Q: A tyrosine on one of the target's strands lies among the charged side chains of this site. The target is a DNA-binding HxlR family transcriptional regulator from Actinomycetota, possibly a single domain of it, and the binder is a 93-residue minibinder.

Target sequence: MTHATGPGSYTGYCPQVQFAAELIGRRWTAAIIGVLTDLGHARFKDIRCRVPGLSDRLLADRLEELEGIGVVAQCPDAIGYSITEKGRELGPILCQLAAWSDRWSTELGDRPGRRAS

Starting binder: NDRPFSEEDEAAEEELVRIFRADPEAKQRFLSIVREAARRDPKRKAWVDEYAEAAIDAGEPGHVLARSGLAGQGPHPREMLRAVREFLRRRRQ

Computed backbone of the complex, before any changes:
């Protein structure tokens, strides 16, 4: 893999992209990362109130998963969760996804001269 | 059960905090229930062993219920408040 010299080098499936896409595509994961990126450190209650509709069970499950891969961390002397350096690297990626979504998801509905449908 | 945290759950959580501050035995009963719930999952057990009491003391017994696995299998703070009150009632007898 380290010898790959072309754009993408290979046609088709990339396991690394697939893994990352499935990780950040799990329900609520991007929202939790977004909240923690904004706050730096947040208690469970603070995350709960910033994501309407998120149950405590799902929040806990997602936080456990994100801890397990090192995206968030908890320490005993500061009740709550912090985004890690690894997790902060996802922030710009999520911002690019949001920008893409804003640009393209509405263009089909209001694209000049091309009917949204 | 994925029920969103309601205002009634928030009020029950606050009442649990008041009870545990006034009655350490009630807190220890709650911790016993939480530890038993987490027993079979090593990650949940590790979290509970290290963090649960501190989280309760910081006012977040609902967080503890969720991390132990209890919230996903039944009790929200309202149900736990009823259980703790029943424990206290029986102890007086």
């Amino acid at each position: 893999m380290t010898h790959a010299t072309g754009p993408g080098s290979y046609t088709g499936y990339c396991p690394q992209v697939q893994f990352a896409a499935e990780l950040i595509g799990r329900r609520w994961t991007a929202a939790i990362i977004g909240v923690l990126t904004d706050l730096g450190h947040a208690r469970f209650k603070d995350i709960r109130c910033r994501v309407p509709g998120l149950s405590d069970r799902l929040l806990a499950d997602r936080l456990e998963e994100l801890e397990g891969i090192g995206v968030v961390a908890q320490c005993p002397d500061a009740i709550g969760y912090s985004i890690t350096e690894k997790g902060r690297e996802l922030g710009p990626i999520l911002c690019q996804l949001a920008a893409w979504s804003d640009r393209w998801s509405t263009e089909l509905g209001d694209r000049p001269g091309r009917r949204a449908s | 059960n994925d029920r969103p945290f309601s205002e009634e759950d928030e009020a029950a959580e606050e009442e649990l905090v008041r009870i545990f501050r006034a009655d350490p035995e009630a807190k220890q009963r709650f911790l016993s229930i939480v530890r038993e719930a987490a027993r079979r999952d090593p990650k949940r057990k590790a979290w509970v062993d290290e963090y649960a009491e501190a989280a309760i003391d910081a006012g977040e017994p609902g967080h503890v219920l969720a991390r132990s696995g209890l919230a996903g299998q039944g009790p929200h703070p309202r149900e736990m408040l009823r259980a703790v009150r029943e424990f206290l009632r029986r102890r007086r007898q």

How do they fit together?

A: The structures are computed, and every change in binding described here is a prediction rather than a measurement. The binder's third and fourth helices, the loop between them and its N-terminal region meet the target. That tyrosine, the target's Tyr81, hydrogen-bonds to binder His63 and Arg67. The site also offers basic Arg43, Lys45, Arg48 and Arg57, and acidic Asp56, Asp61, Glu64 and Glu67.

Q: What does Tyr51→Asn do in the binder's third helix?

A: Predicted affinity increases. The tyrosine lies against target Gln74 and Pro76 and hydrogen-bonds to the Gln74 backbone, whereas asparagine rests on target Ala78. Binder Trp47 now packs against Gln74, and binder Asp2 against target Ser55. The smaller side chain may let its neighbors settle closer. This becomes the best design so far.

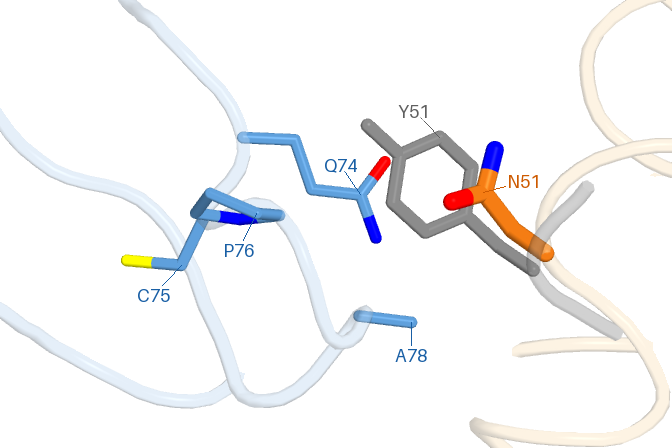
Tyr51→Asn beside target Gln74, Pro76 and Ala78, with the old side chain gray, the new one orange and target residues blue. Only one of the repeated predictions is pictured each time, with dashes for its possible hydrogen bonds; the description keeps to bonds found in a majority of the models.

Q: And Glu60→Asp, in the loop before the fourth helix?

A: The ranking is essentially unchanged. Aspartate gives up the salt bridge to target Arg43, but keeps the hydrogen bond to the target's Lys45 backbone and adds one to its Phe44 backbone. Binder Glu13 also pairs with Lys45. Gains and losses seem to balance, and Glu60 stays.

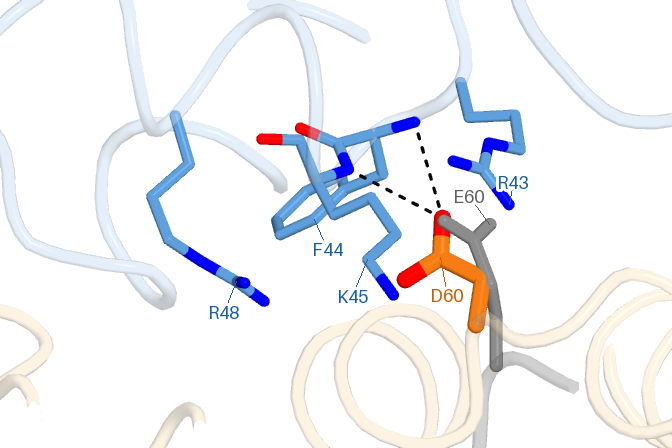
Glu60→Asp beside target Arg43, Phe44, Lys45 and Arg48.

Q: How does Phe5→Asp fare, near the N-terminus?

A: It ranks worse. The phenylalanine ring lies against target Arg48, while aspartate finds no lasting partner. Salt bridges appear elsewhere, but apparently do not replace a flat aromatic face against the arginine.

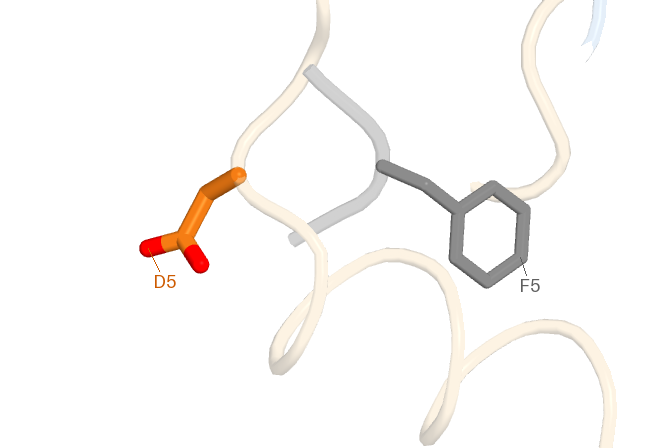
Phe5→Asp, with the old binder laid onto the new pose and no target residue near enough to draw.

Q: What about Lys43→Glu + Glu60→His?

A: The calculation strongly disfavors the pair and gives no reliable bound arrangement. Beforehand, binder Lys43 rests against target Glu64, and binder Glu60 pairs with target Arg43. An acid facing Glu64 could be repelled, and histidine lacks the negative charge, but this variant cannot separate the effects.

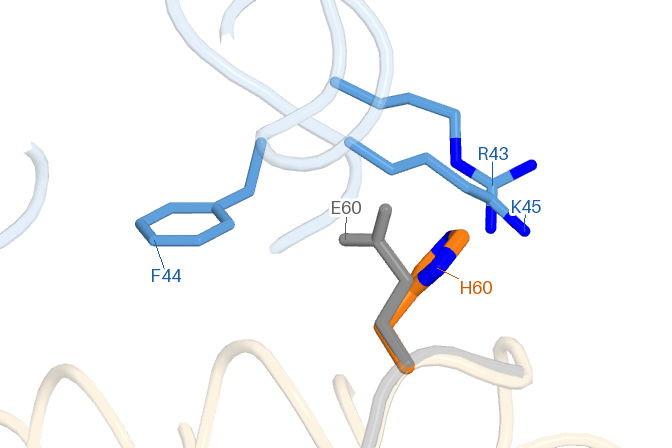
Glu60→His near target Arg43, Phe44 and Lys45, with the variant laid onto the earlier design's pose.

Q: What happens with Lys43→Ala alone?

A: Predicted affinity decreases sharply, again without a dependable pose. Alanine introduces no repulsion, so the lysine itself seems to matter. Its long, positive side chain in the third helix plausibly suits the acidic surface around target Glu64.

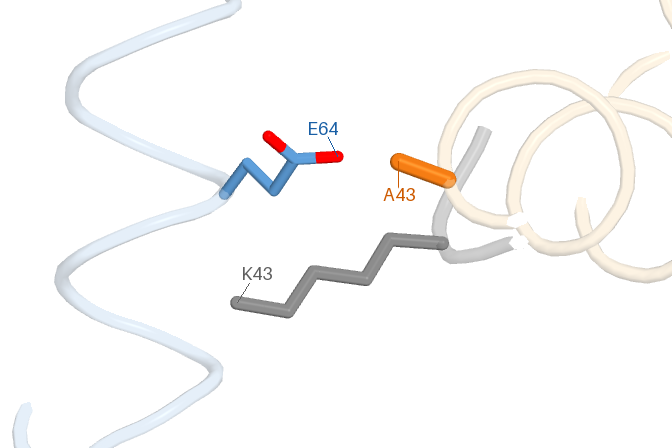
Lys43→Ala near target Glu64, with the variant laid onto the earlier design's pose.

Q: And its neighbor, Arg44→Leu?

A: That ranks far worse. The arginine forms a salt bridge with target Asp61, and leucine makes no stable contact. Binder Lys43 also leaves target Glu64, and binder Arg67 leaves target Ala60, suggesting that the loss spreads along this acidic helix of the target.

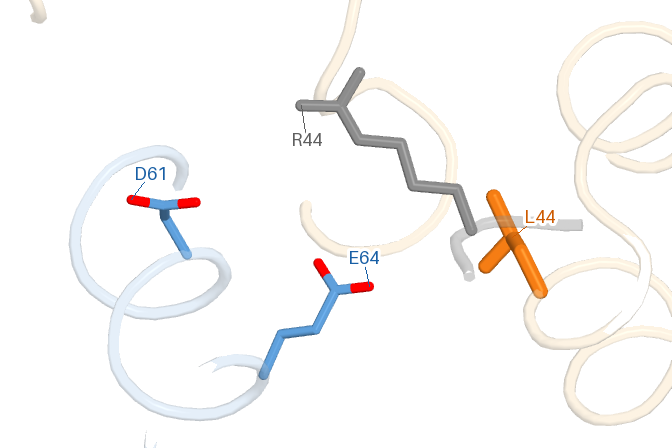
Arg44→Leu beside target Asp61 and Glu64.

Q: How does Glu60→His do by itself?

A: It is strongly disfavored by the calculation. Histidine touches target Arg43, Lys45 and Ile79, but loses the Arg43 salt bridge and the hydrogen bond to the Lys45 backbone. Binder Ala58 loses its backbone bond to Arg43 too. Since aspartate is tolerated without that salt bridge, a carboxylate bonding to the target backbone is probably what counts.

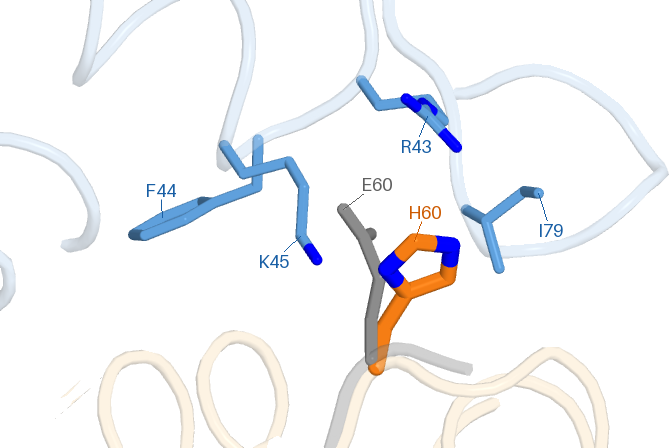
Glu60→His beside target Arg43, Phe44, Lys45 and Ile79.

Q: What does Arg67→Gln do in the fourth helix?

A: Predicted affinity decreases steeply. Arginine lies across target Ala60, forms a salt bridge with target Glu67 and hydrogen-bonds to target Tyr81. Shorter, neutral glutamine holds none of these, and the binder adopts a different pose. The arginine's reach and charge likely help position the helix.

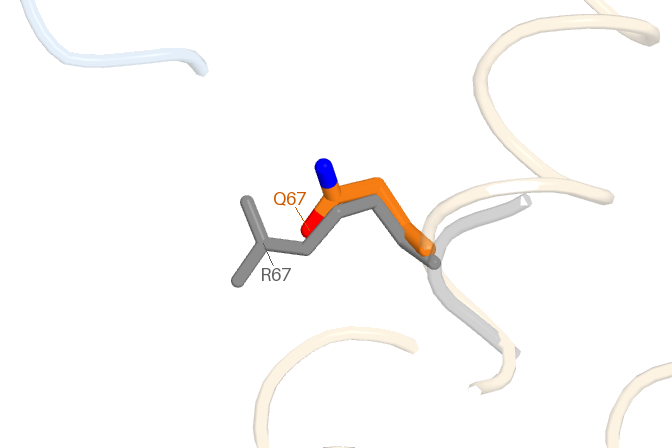
Arg67→Gln, with the old binder laid onto the new pose and no target residue near enough to draw.

Q: And Glu13→Leu, in the first helix?

A: The variant ranks much worse and has no trustworthy placement on the target. In the best design so far, the glutamate only grazes target Arg48, too little to explain the drop. Its charge may still matter, since it pairs with target Lys45 and Arg48 in the starting design.

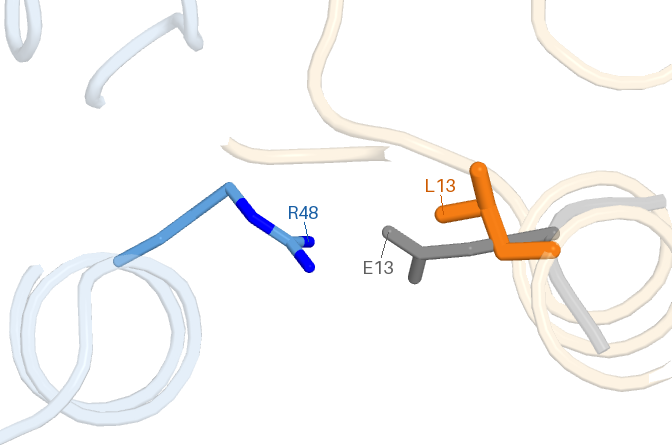
Glu13→Leu near target Arg48.

Q: What comes of Gly62→Ser, in the fourth helix?

A: The calculation favors it. Glycine merely brushes target Asp56, while serine hydrogen-bonds to target Arg48. A small hydroxyl seems to fit here, and replacing glycine may also steady the helix. Ser62 joins Asn51 in the best design so far.

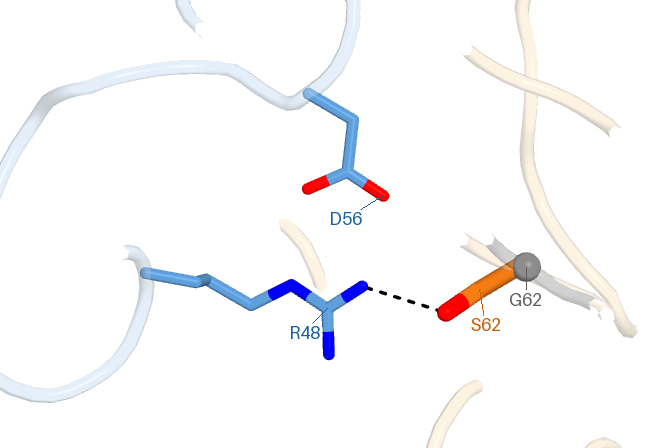
Gly62→Ser beside target Arg48 and Asp56.

Q: With Ser62 present, how does Arg44→Leu fare?

A: Predicted affinity decreases. Here the arginine only skims target Glu64, and leucine has no consistent partner. Once more, binder Lys43 and Arg67 lose their packing on target Glu64 and Ala60. The arginine may support these contacts even without a steady salt bridge of its own.

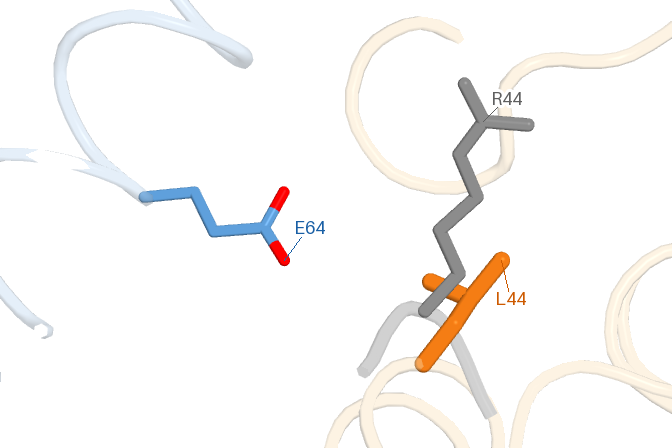
Arg44→Leu near target Glu64.

Q: What about Pro24→Glu + Pro75→Arg?

A: Together they rank better, and both are carried forward. Position 24 is in the binder's second helix and position 75 in a loop. Neither engages the target steadily before or after, so contacts do not explain the gain. An effect on the binder's own fold is possible, but neither substitution can be credited alone.

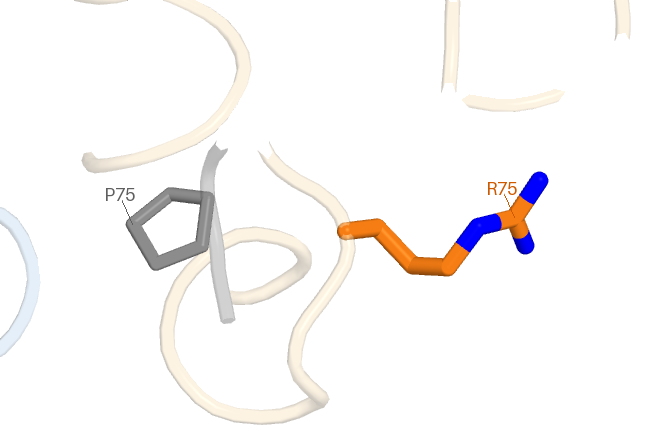
Pro75→Arg, with the old binder laid onto the new pose and no target residue near enough to draw.

Q: What does Phe5→Glu do?

A: Predicted affinity decreases greatly. The ring's contact with target Arg48 disappears, and the new carboxylate sits near target Asp56, a like charge. Binder Glu13 gains a salt bridge to Arg48, evidently not enough. Both acids tried here remove the aromatic packing, and the longer one may add repulsion.

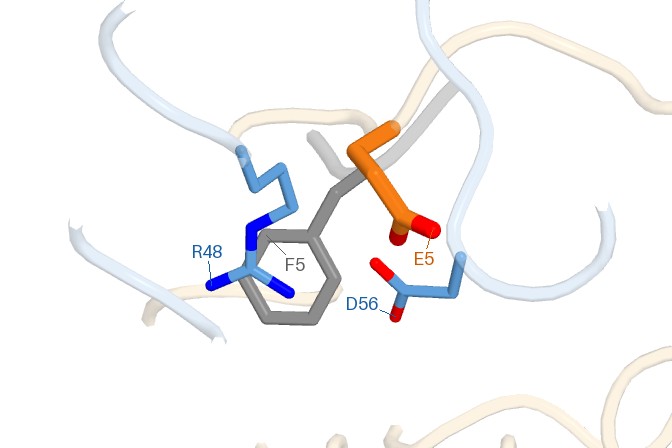
Phe5→Glu beside target Arg48 and Asp56.

Q: And Asp2→Arg + Asn51→His?

A: This combination ranks worse. Binder Asp2, in the N-terminal loop, hydrogen-bonds to target Ser55 and forms a salt bridge with target Arg57. Arginine instead puts positive charge near target Arg27 and Arg57. At position 51, histidine trades target Ala78 for Gln74. The charge reversal is a plausible cause, though it is not isolated.

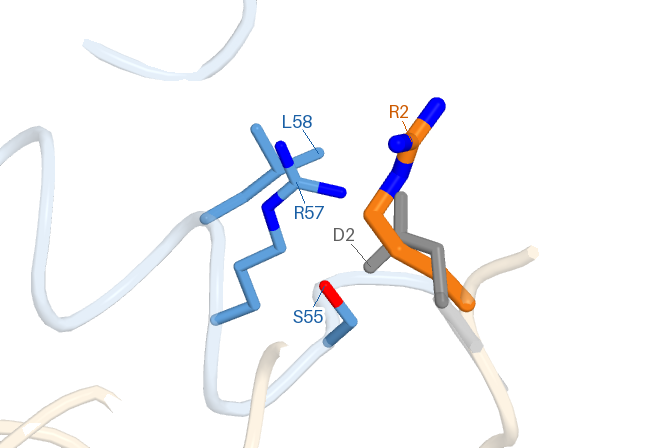
Asp2→Arg beside target Ser55, Arg57 and Leu58.

Q: How does Ala55→Arg + Glu60→Trp turn out?

A: It is heavily disfavored, and no convincing complex emerges. Binder Ala55, in the third helix, lightly touches target Ala78, while binder Glu60 lies against target Arg43 and Lys45 and bonds to the Lys45 backbone. Tryptophan removes the carboxylate, and either large side chain could crowd the interface.

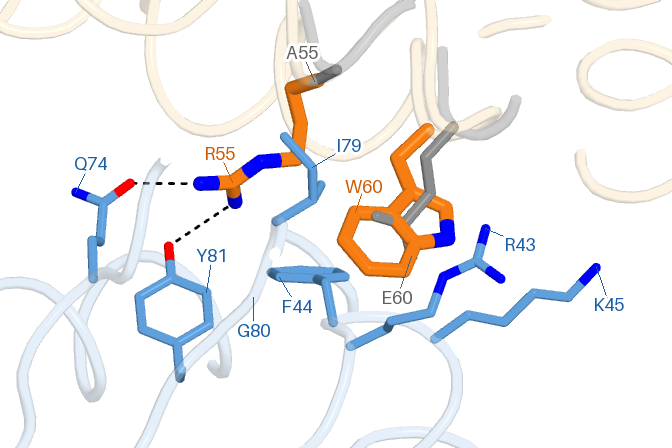
Ala55→Arg + Glu60→Trp among target Arg43, Phe44, Lys45, Gln74, Ile79 and Tyr81.

Q: What about Trp47→Thr, in the third helix?

A: Predicted affinity decreases by a large margin. Tryptophan both packs against target Gln74 and hydrogen-bonds to it, whereas threonine makes no persistent contact. It is presumably too short to reach the strand that the broad indole ring meets.

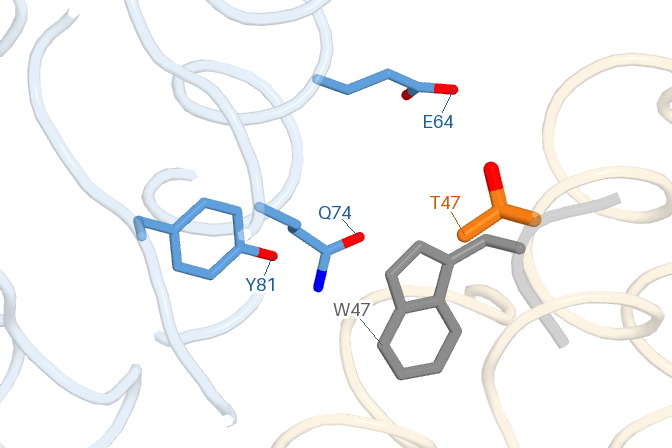
Trp47→Thr near target Glu64, Gln74 and Tyr81.

Q: And Glu60→Asp + His63→Met?

A: The pair ranks far worse. Aspartate again bonds to the backbone of target Phe44 and Lys45. Methionine, in the fourth helix, keeps histidine's packing against target Phe44 and Tyr81 but loses the hydrogen bond to Tyr81. Binder Lys43 and Arg67 also lose packing contacts. Because Glu60→Asp alone makes little difference in an earlier design, methionine is the likelier cause.

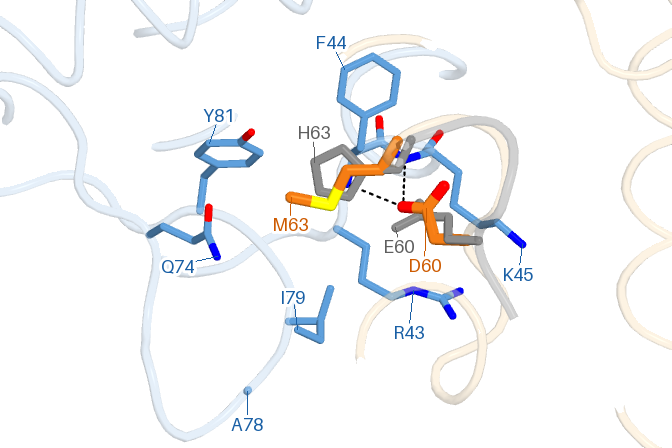
Glu60→Asp + His63→Met among target Arg43, Phe44, Lys45, Gln74, Ile79 and Tyr81.

Q: What happens with His63→Trp + Ala66→Lys?

A: The calculation strongly disfavors them, leaving the binder's placement uncertain. Binder His63 sits against target Phe44 and Tyr81, and binder Ala66, a helical turn away, against target Phe44 and Asp56. Both replacements are larger and may not fit this closely packed face, though their separate effects are unknown.

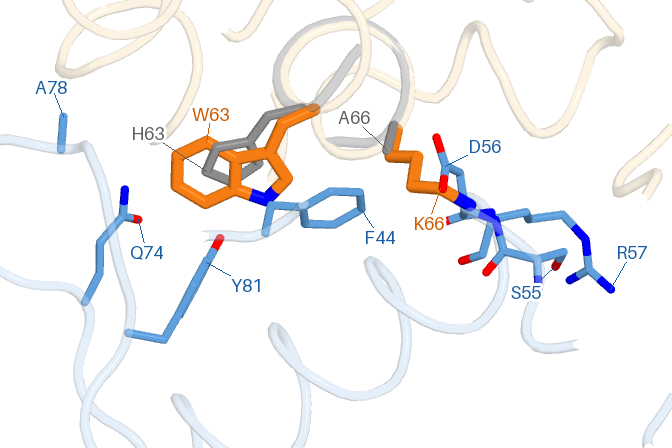
His63→Trp + Ala66→Lys near target Phe44, Asp56, Arg57 and Tyr81, with the variant laid onto the earlier design's pose.

Q: And Ala55→Tyr + Ser62→Gln?

A: Predicted affinity decreases markedly. Tyrosine replaces a faint touch on target Ala78 with packing against target Gln74 and Ile79 and a hydrogen bond to Gln74. Glutamine bonds to target Asp56, giving up serine's bond to target Arg48. That lost bond or the added bulk could be responsible; new contacts alone do not ensure a better ranking.

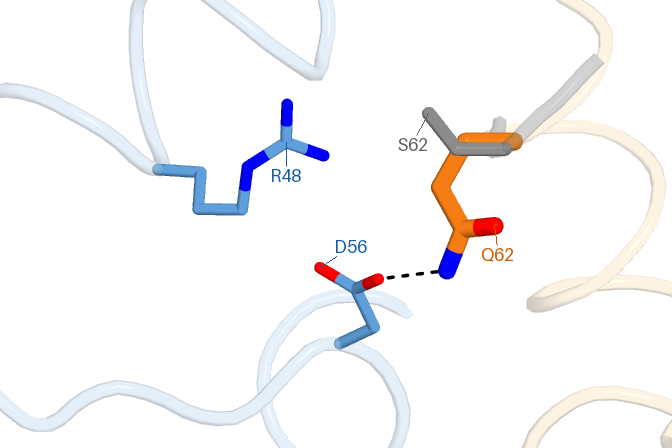
Ser62→Gln beside target Arg48 and Asp56.

Q: Which design ranks best overall?

A: The one carrying Tyr51→Asn + Gly62→Ser + Pro24→Glu + Pro75→Arg. It ranks far better than the start, and its interface is predicted with confidence.

Final binder: NDRPFSEEDEAAEEELVRIFRADEEAKQRFLSIVREAARRDPKRKAWVDENAEAAIDAGEPSHVLARSGLAGQGRHPREMLRAVREFLRRRRQ

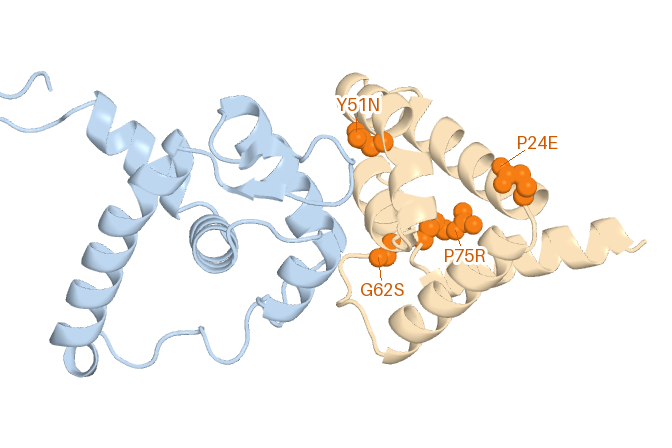
The whole final complex, with the target pale blue, the binder pale orange and side chains that differ from the start as orange spheres.

Q: What does this target want from a binder?

A: The predictions favor charges matched to each patch. Binder Lys43, Arg44 and Arg67 face the acidic helix bearing target Asp61, Glu64 and Glu67, with Arg67 also reaching target Tyr81. Binder position 60 prefers a carboxylate, glutamate or aspartate, that bonds to the target's Lys45 backbone. Binder Glu13 is favored near target Arg48 and, less certainly, Asp2 beside target Arg57.

Rings are favored at binder Phe5 against target Arg48, Trp47 against target Gln74 and probably His63 against target Phe44 and Tyr81. Small polar side chains suit binder positions 51 and 62: asparagine on target Ala78 and serine bonding to target Arg48. Binder Glu24 and Arg75 are favored as a pair, for reasons the contacts do not reveal.

The calculation disfavors removing the interface charges, placing an acid at binder position 5 or shrinking Trp47. Bulky residues at binder positions 55, 60, 62, 63 and 66 also look best avoided, although that evidence comes mostly from paired substitutions.